# Editing a helical minibinder against a Streptomyces DUF3558 protein

Target, a DUF3558 domain-containing protein from Streptomyces: MNGKKILATSTLVGLLIAATACDAETENSSSPSACKRLLGQSGIEWVEHNQGQEADSSKSGDLKDAKEDFYRDAREWKPDNDKTPTFLSTEVCRYLAHDKSNEQGILSLSYGASILPFDYPFNKEEDIYSSVSVVSVNSDVKLVTRDDDGALEYSVYVKCQVSDASPGQERGVPIEGTMRDTLTGDTDTNTHLTYLLQSARTVVDDFSCKNKPSVPTQLPSD

Starting binder, 65 residues: GKLTREEVEEELSVLVAEFEEAVEAGASKAELAGHVIEIIRLLWENEDESAVSLLFDLRDTVRAQ

This is the structural model for those sequences.
Amino acid sequence: MNGKKILATSTLVGLLIAATACDAETENSSSPSACKRLLGQSGIEWVEHNQGQEADSSKSGDLKDAKEDFYRDAREWKPDNDKTPTFLSTEVCRYLAHDKSNEQGILSLSYGASILPFDYPFNKEEDIYSSVSVVSVNSDVKLVTRDDDGALEYSVYVKCQVSDASPGQERGVPIEGTMRDTLTGDTDTNTHLTYLLQSARTVVDDFSCKNKPSVPTQLPSD
Amino acid sequence: GKLTREEVEEELSVLVAEFEEAVEAGASKAELAGHVIEIIRLLWENEDESAVSLLFDLRDTVRAQ
């Protein structure tokens, strides 16, 4: 009996298959999408229960782009400046619900530099143009809901101090996050503000704010 | 600094018209943002809190350019 032929054949096949399979699968696993990181599992399920599908990532920016744009605007800001930042906003997550791309609902999250200073006094009852409501979460975080003729927009503002920016930059140019939702049909403000607040915590961690703002994951109690 | 409410409304109307003219003229995002910052300054220096939703509309216009 010639055991060399039998052993050599079995050994070569087994070794090649195992090694190749392990390497390929490890390299193809990437970090979760921006949507998954920002909305979490429960937010994903919430959107998908309303027939939302995550849009092609080639049509959305990413958090790295949002960070770079925010840092540039923050560093260009000065209290009495002659130059104005562009106040860019990067859409970092988009869901679509449509059957033939003729009619579509959209849920989106965007992050960028706020054109409004953090300390700007919002007024809930005296806005002459539309309904705006404000929730002061803490000294570093505000939430805003705007009802623009039935189109609901939810915004979060966070003091985020950027290295090499002018003093007061975190108040002059806070982070602004915006959620727009024409997809879910859900009109519950607290649901939207909670998901937005949770996404802001992820963004603040990614942006490495020097002042380490306190971003809770739940709305304050009444 | 502080203007009367009527003076603020008049100046706001002028600044908004200047912004709209700049939009029609194809001004850059940075130039348009400068117009909005002047409007914010007018409102804040005069403690006028009545136009917050307008400020959001102007922000959206700047970003769409």

The target site combined loops (including Thr84 to Leu88 and Ile115 to Glu125) with strands bearing Val132, Val144 and the charged Arg146, Glu153, Glu176 and Arg180. The binder met it mainly with helices 2 and 3. Below, residues numbered up to 65 are the binder's, and higher numbers are the target's.

All structures and binding changes were computed from modelled interfaces, not measured. Each candidate was made from and compared with the working design, the best so far.

## Ala30 to Leu, Leu55 to Phe, Arg59 to Leu

Ala30 grazed the target's Thr84 to Thr86, Leu55 lay against Leu116 and Tyr120, and Arg59 formed salt bridges with Glu153 and Glu176. Computed binding fell sharply, and the starting design was kept. The candidate had no reliable placement on the target. Lost charge pairing or crowding by larger side chains could be responsible.

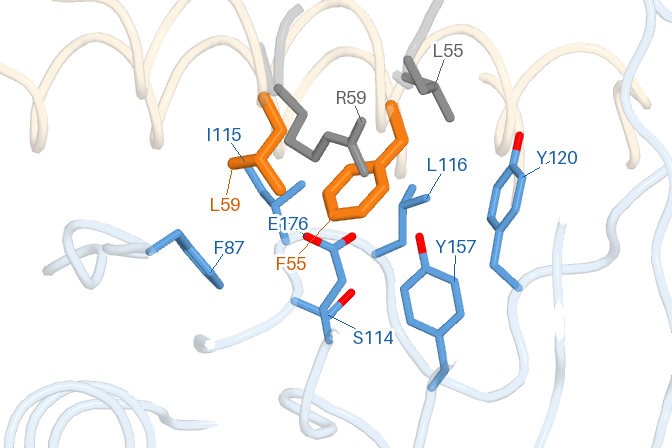
Arg59 to Leu and Leu55 to Phe, overlaid on the earlier pose near Leu116, Tyr120 and Glu176, with old side chains gray, new ones orange and target residues blue. The close-ups each come from a single predicted structure, whose polar contacts are dashed; the text counts only contacts that most of the models share.

## Ala33 to Trp, Ile37 to Gln, Phe56 to Asp

On helix 2, Ala33 touched the target's Phe87, and Ile37 touched Thr84 and Phe87. Phe56, on helix 3, sat among Leu116, Phe122, Val132, Val144 and Arg146. The edits brought a large drop in computed binding and were discarded. No dependable pose emerged. Placing a carboxylate in a mostly hydrophobic pocket was probably costly, though either other edit may have contributed.

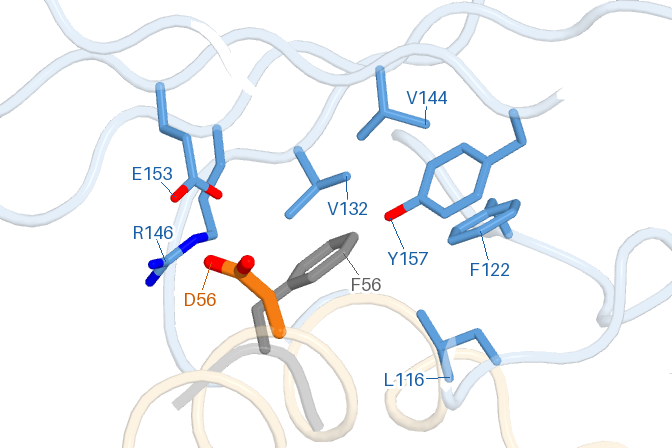
Phe56 to Asp, overlaid on the earlier pose beside Leu116, Phe122, Val132 and Arg146.

## Ser53 to Asn, Leu58 to Met

Ser53 hydrogen-bonded to the target's Ser130, while Leu58 had no lasting target contact. Computed binding went up, and this candidate became the working design. Asn53 kept the Ser130 bond and added one to Arg146, whereas Met58 stayed off the interface. The amide's longer reach is the likelier explanation, although the edits were not tested separately.

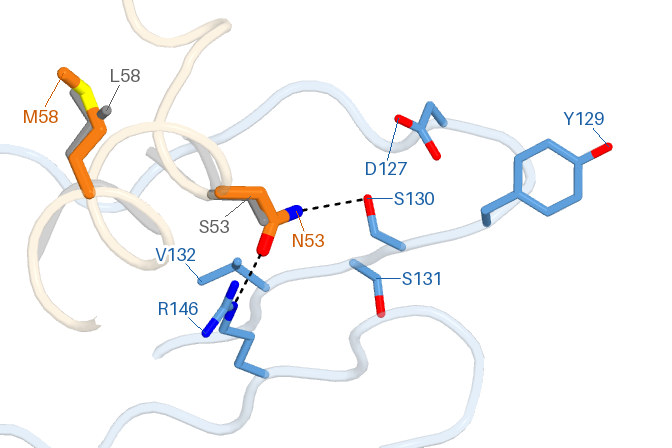
Ser53 to Asn and Leu58 to Met, with the target's Ser130, Ser131 and Arg146.

## Arg59 to Gln, Asp60 to Tyr

Arg59 paired with the target's Glu153 and Glu176, and Asp60 with Arg146 and Arg180. With both replaced, computed binding went down, so neither edit was kept. Gln59 hydrogen-bonded to Glu176 and the Ile115 backbone, but Tyr60 only brushed Arg180. Neutral hydrogen bonds apparently could not make up for the salt bridges.

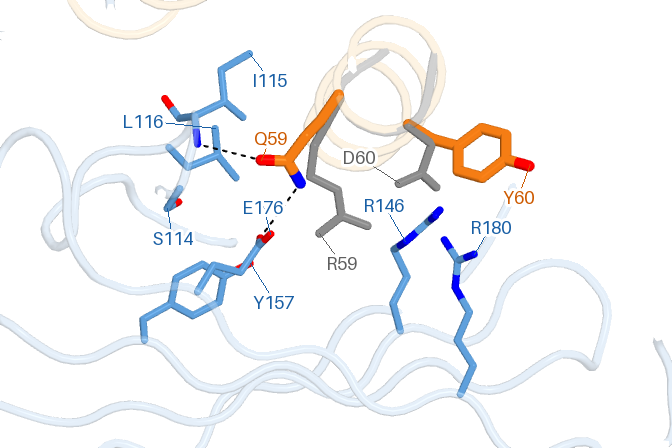
Arg59 to Gln and Asp60 to Tyr near Ile115, Arg146, Glu176 and Arg180.

## Ala30 to Asp, Leu43 to Tyr, Glu49 to Asp

Ala30 and Leu43 made only glancing contact with the target, at Thr84 to Thr86 and Tyr120 respectively. Glu49, in the loop before helix 3, rested on Pro121. Computed binding dropped steeply, leaving the working design unchanged. Asp30 met Thr86, Tyr43 remained marginal, and Asp49 moved to Lys124. Elsewhere, Ile40 lost Tyr120 and Leu55 lost Leu116, suggesting that a shift in the binder had loosened its hydrophobic packing.

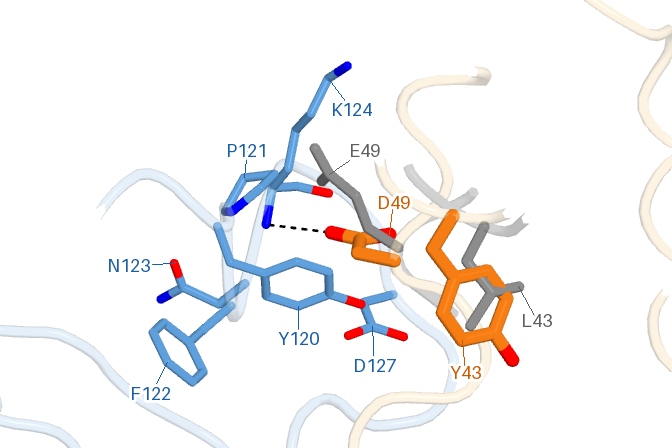
Glu49 to Asp and Leu43 to Tyr beside Tyr120, Pro121 and Lys124.

## Ala33 to Lys, Leu55 to Thr

Ala33 sat against the target's Phe87, and Leu55 against Leu116 and Tyr120. The candidate was rejected after a large fall in computed binding. Its position on the target was uncertain. Lysine may be too long for the space beside Phe87, and threonine too short and polar to stand in for leucine.

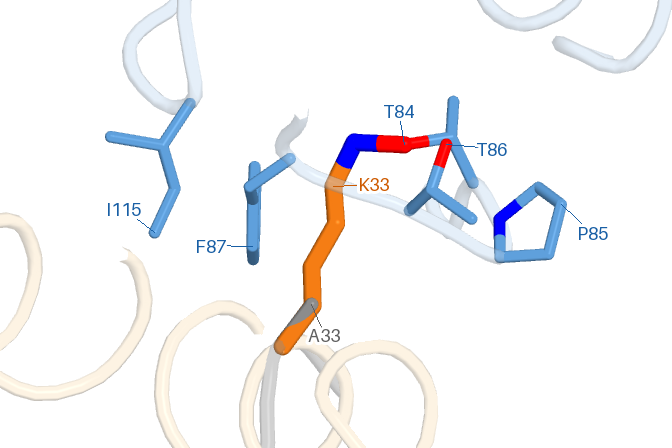
Ala33 to Lys near Thr86, Phe87 and Ile115.

## Val36 to Ile, Ile37 to Met, Phe56 to Asp

Val36 and Ile37 both contacted the target's Ile115, with Ile37 also reaching Phe87. Phe56 occupied the pocket by Leu116 and Phe122. Computed binding went far down, and the edits were dropped. The model again gave no trustworthy pose. The helix 2 edits were conservative, which makes the charge at position 56 the leading suspect.

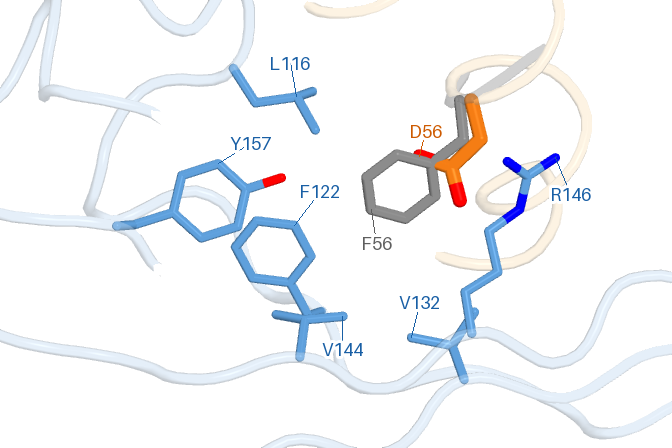
Phe56 to Asp, overlaid on the earlier pose among Leu116, Phe122, Val144 and Arg146.

## Gly1 to Ser, Glu49 to Gly, Asn53 to Gln

Gly1 made no regular contact, Glu49 leaned on the target's Pro121, and Asn53 bonded to Ser130 and Arg146. These edits lowered computed binding and were not retained. Ser1 remained free of the target, Gly49 only skimmed the Pro121 loop, and Gln53 held Arg146 but not Ser130. Weaker loop packing and an overlong amide are both plausible causes.

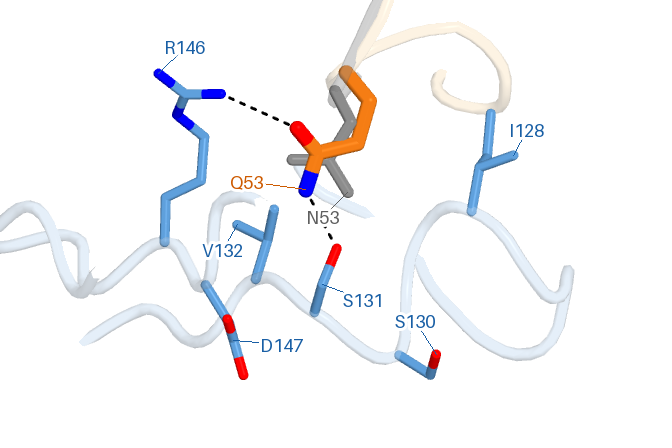
Asn53 to Gln with Ser130, Ser131 and Arg146.

## Glu49 to Arg, Asn53 to Val, Arg59 to Met

Glu49 touched the target's Pro121, Asn53 supplied hydrogen bonds to Ser130 and Arg146, and Arg59 bridged Glu153 and Glu176. A steep decline in computed binding followed, and the working design stood. Arg49 spread along Pro121, Asn123 and Lys124, but Val53 merely grazed Ser131 and Met59 lay on Leu116. The loss of polar pairing on helix 3 probably outweighed the added loop contact.

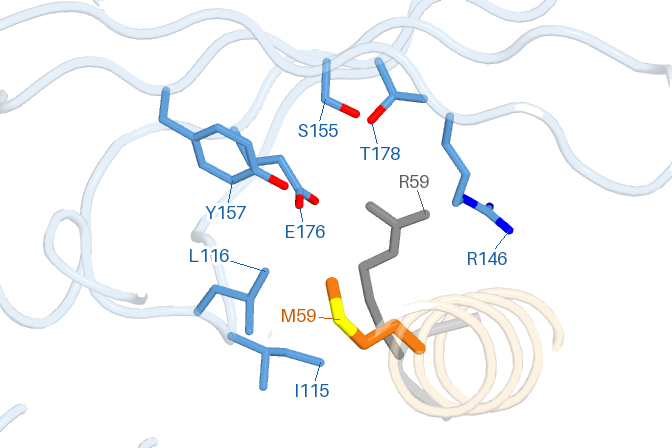
Arg59 to Met near Leu116, Tyr157 and Glu176.

## Phe56 to Met, Arg63 to Tyr

Phe56 filled the target's hydrophobic pocket. Arg63 touched Ser89, bonded to the backbones of Phe87 and Ala113, and formed a salt bridge with Glu176. Computed binding decreased, and the pair was set aside. Met56 retained only Arg146, while Tyr63 kept Ser89 and hydrogen-bonded to Ala113 and Glu176. Since tyrosine preserved much of the arginine's role, the underfilled pocket seems the likelier cause.

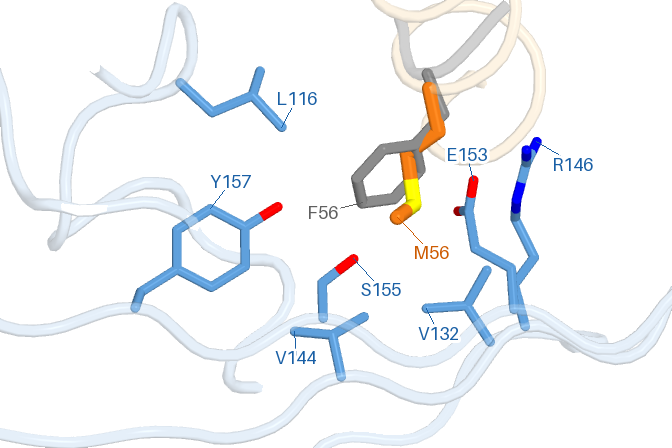
Phe56 to Met beside Leu116, Val132 and Arg146.

## Leu55 to Phe, Arg63 to Lys

Leu55 nestled against the target's Leu116 and Tyr120, and Arg63 linked Glu176 with nearby backbone. Computed binding was much lower, so the working design remained. No convincing complex was predicted. Phenylalanine may have crowded position 55, and lysine keeps arginine's charge but offers less hydrogen bonding. Their effects could not be separated.

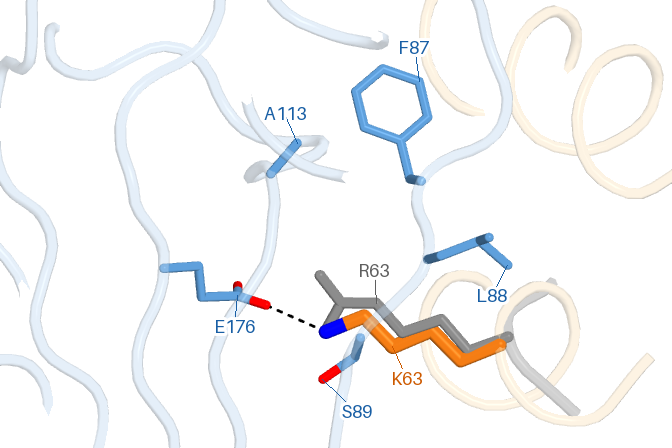
Arg63 to Lys with Phe87, Ser89, Ala113 and Glu176.

## Lys29 to Arg, Ile37 to Leu, Trp44 to Met

Along helix 2, Lys29 touched the target's Leu88, Ile37 touched Phe87 and Ile115, and Trp44 covered Pro117 and Asp119 to Pro121. Computed binding rose, and all three edits entered the working design. Arg29 added Thr86 and Leu37 added Thr84, while Met44 gave up only Pro121. Ile40 moved from Tyr120 to Pro117. The helix may have fitted the loops better, but no single edit can be credited.

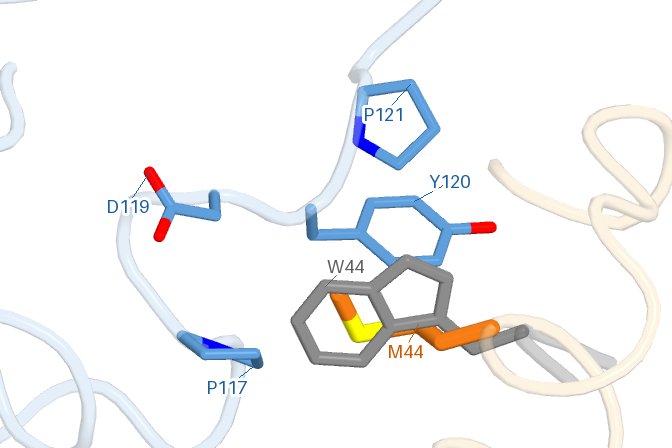
Trp44 to Met against Pro117, Asp119, Tyr120 and Pro121.

## Glu49 to Leu, Phe56 to Gln

Glu49 now contacted the target's Pro121 and hydrogen-bonded to Asn123, and Phe56 still held its pocket. The result was a large loss of computed binding, and neither edit was carried forward. Leu49 stayed on the loop without the hydrogen bond. Gln56, like methionine before it, touched only Arg146, again suggesting that the pocket needs the ring's hydrophobic bulk.

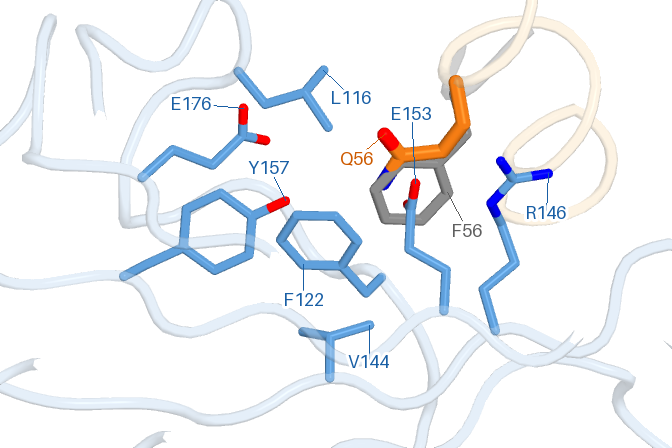
Phe56 to Gln near Leu116, Phe122, Val144 and Arg146.

## Val36 to Ala, Leu37 to Asp, Arg63 to Tyr

Val36 met the target's Ile115, and Leu37 met Thr84, Phe87 and Ile115. Arg63 lay on Ser89 and paired with Glu176. Computed binding went down heavily, and the candidate was discarded. It could not be positioned with confidence. Shrinking one side chain and charging its neighbour probably removed the hydrophobic cover over Phe87 and Ile115.

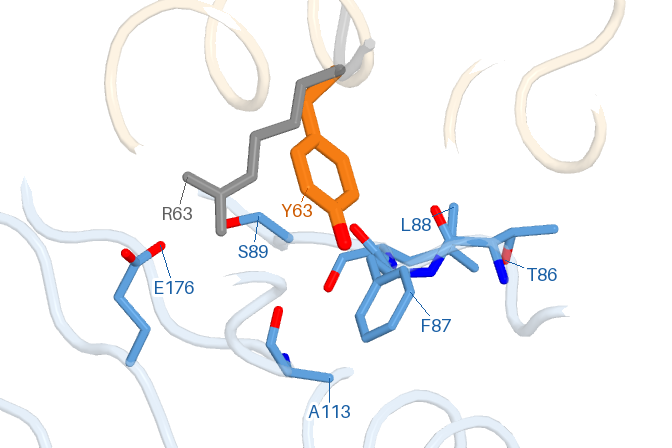
Arg63 to Tyr, overlaid on the earlier pose near Phe87, Ser89 and Glu176.

## Ile40 to Val, Leu43 to Gly, Arg63 to Tyr

Ile40 contacted the target's Ile115, Leu116 and Pro117, Leu43 brushed Tyr120, and Arg63 engaged Ser89 and Glu176. This time computed binding went up, and the edits were adopted. Val40 kept only Pro117, Gly43 stayed peripheral, and Tyr63 lay on Ser89 with a hydrogen bond to Glu176. Elsewhere, Arg5 on helix 1 gained a salt bridge to Glu125, Asn53 switched from Ser130 to Ser131, and Phe56 lost Val132.

The contacts do not clearly explain the gain, though smaller side chains may have let the binder settle differently. Tyr63 had also appeared in candidates that fared worse, so it seems tolerated rather than decisive.

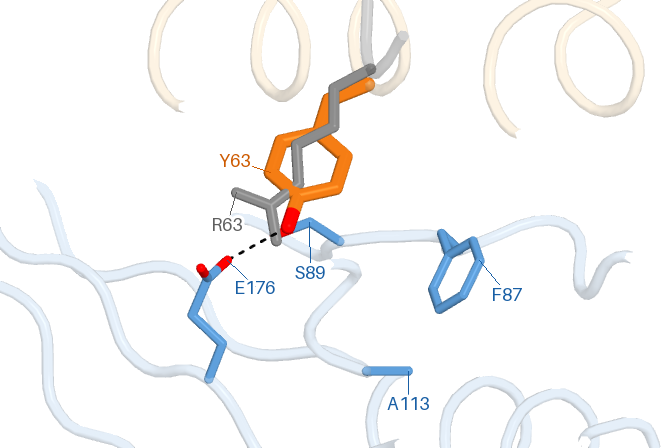
Arg63 to Tyr with Phe87, Ser89, Ala113 and Glu176.

## The resulting design

That candidate was the best overall, with a confidently modelled interface and computed binding far above the start. It carried Arg29, Leu37, Val40, Gly43, Met44, Asn53, Met58 and Tyr63.

Final sequence: GKLTREEVEEELSVLVAEFEEAVEAGASRAELAGHVLEIVRLGMENEDESAVNLLFDMRDTVYAQ

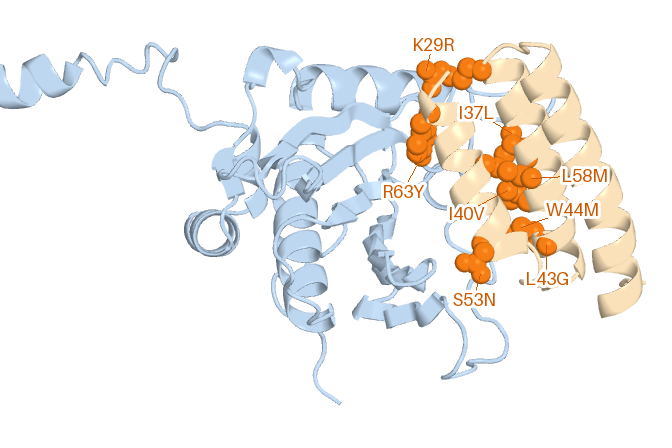
The final complex, with the target pale blue, the binder pale orange and side chains that differ from the start as orange spheres.

## What the target wants from a binder

Edits were always combined, so preferences at single positions are inferences. On helix 3, the predictions favor phenylalanine at 56, in the pocket formed by the target's Leu116, Phe122 and Val144, and leucine at 55, against Leu116 and Tyr120. Beside these, they favor Arg59 facing Glu153 and Glu176, acidic residues at 57 and 60 facing Arg146 and Arg180, and Asn53 bonding to Arg146. Arginine or tyrosine at 63 can reach Glu176.

On helix 2, they favor a small Ala33 against Phe87 and aliphatic side chains at 36, 37, 40 and 44 along Phe87, Ile115 and Pro117. Glutamate was the preferred residue at loop position 49.

The predictions argue against polar or charged side chains at 37 and 56, bulk at 33, replacing Leu55 with a larger or more polar residue, and removing the positive charge at 59.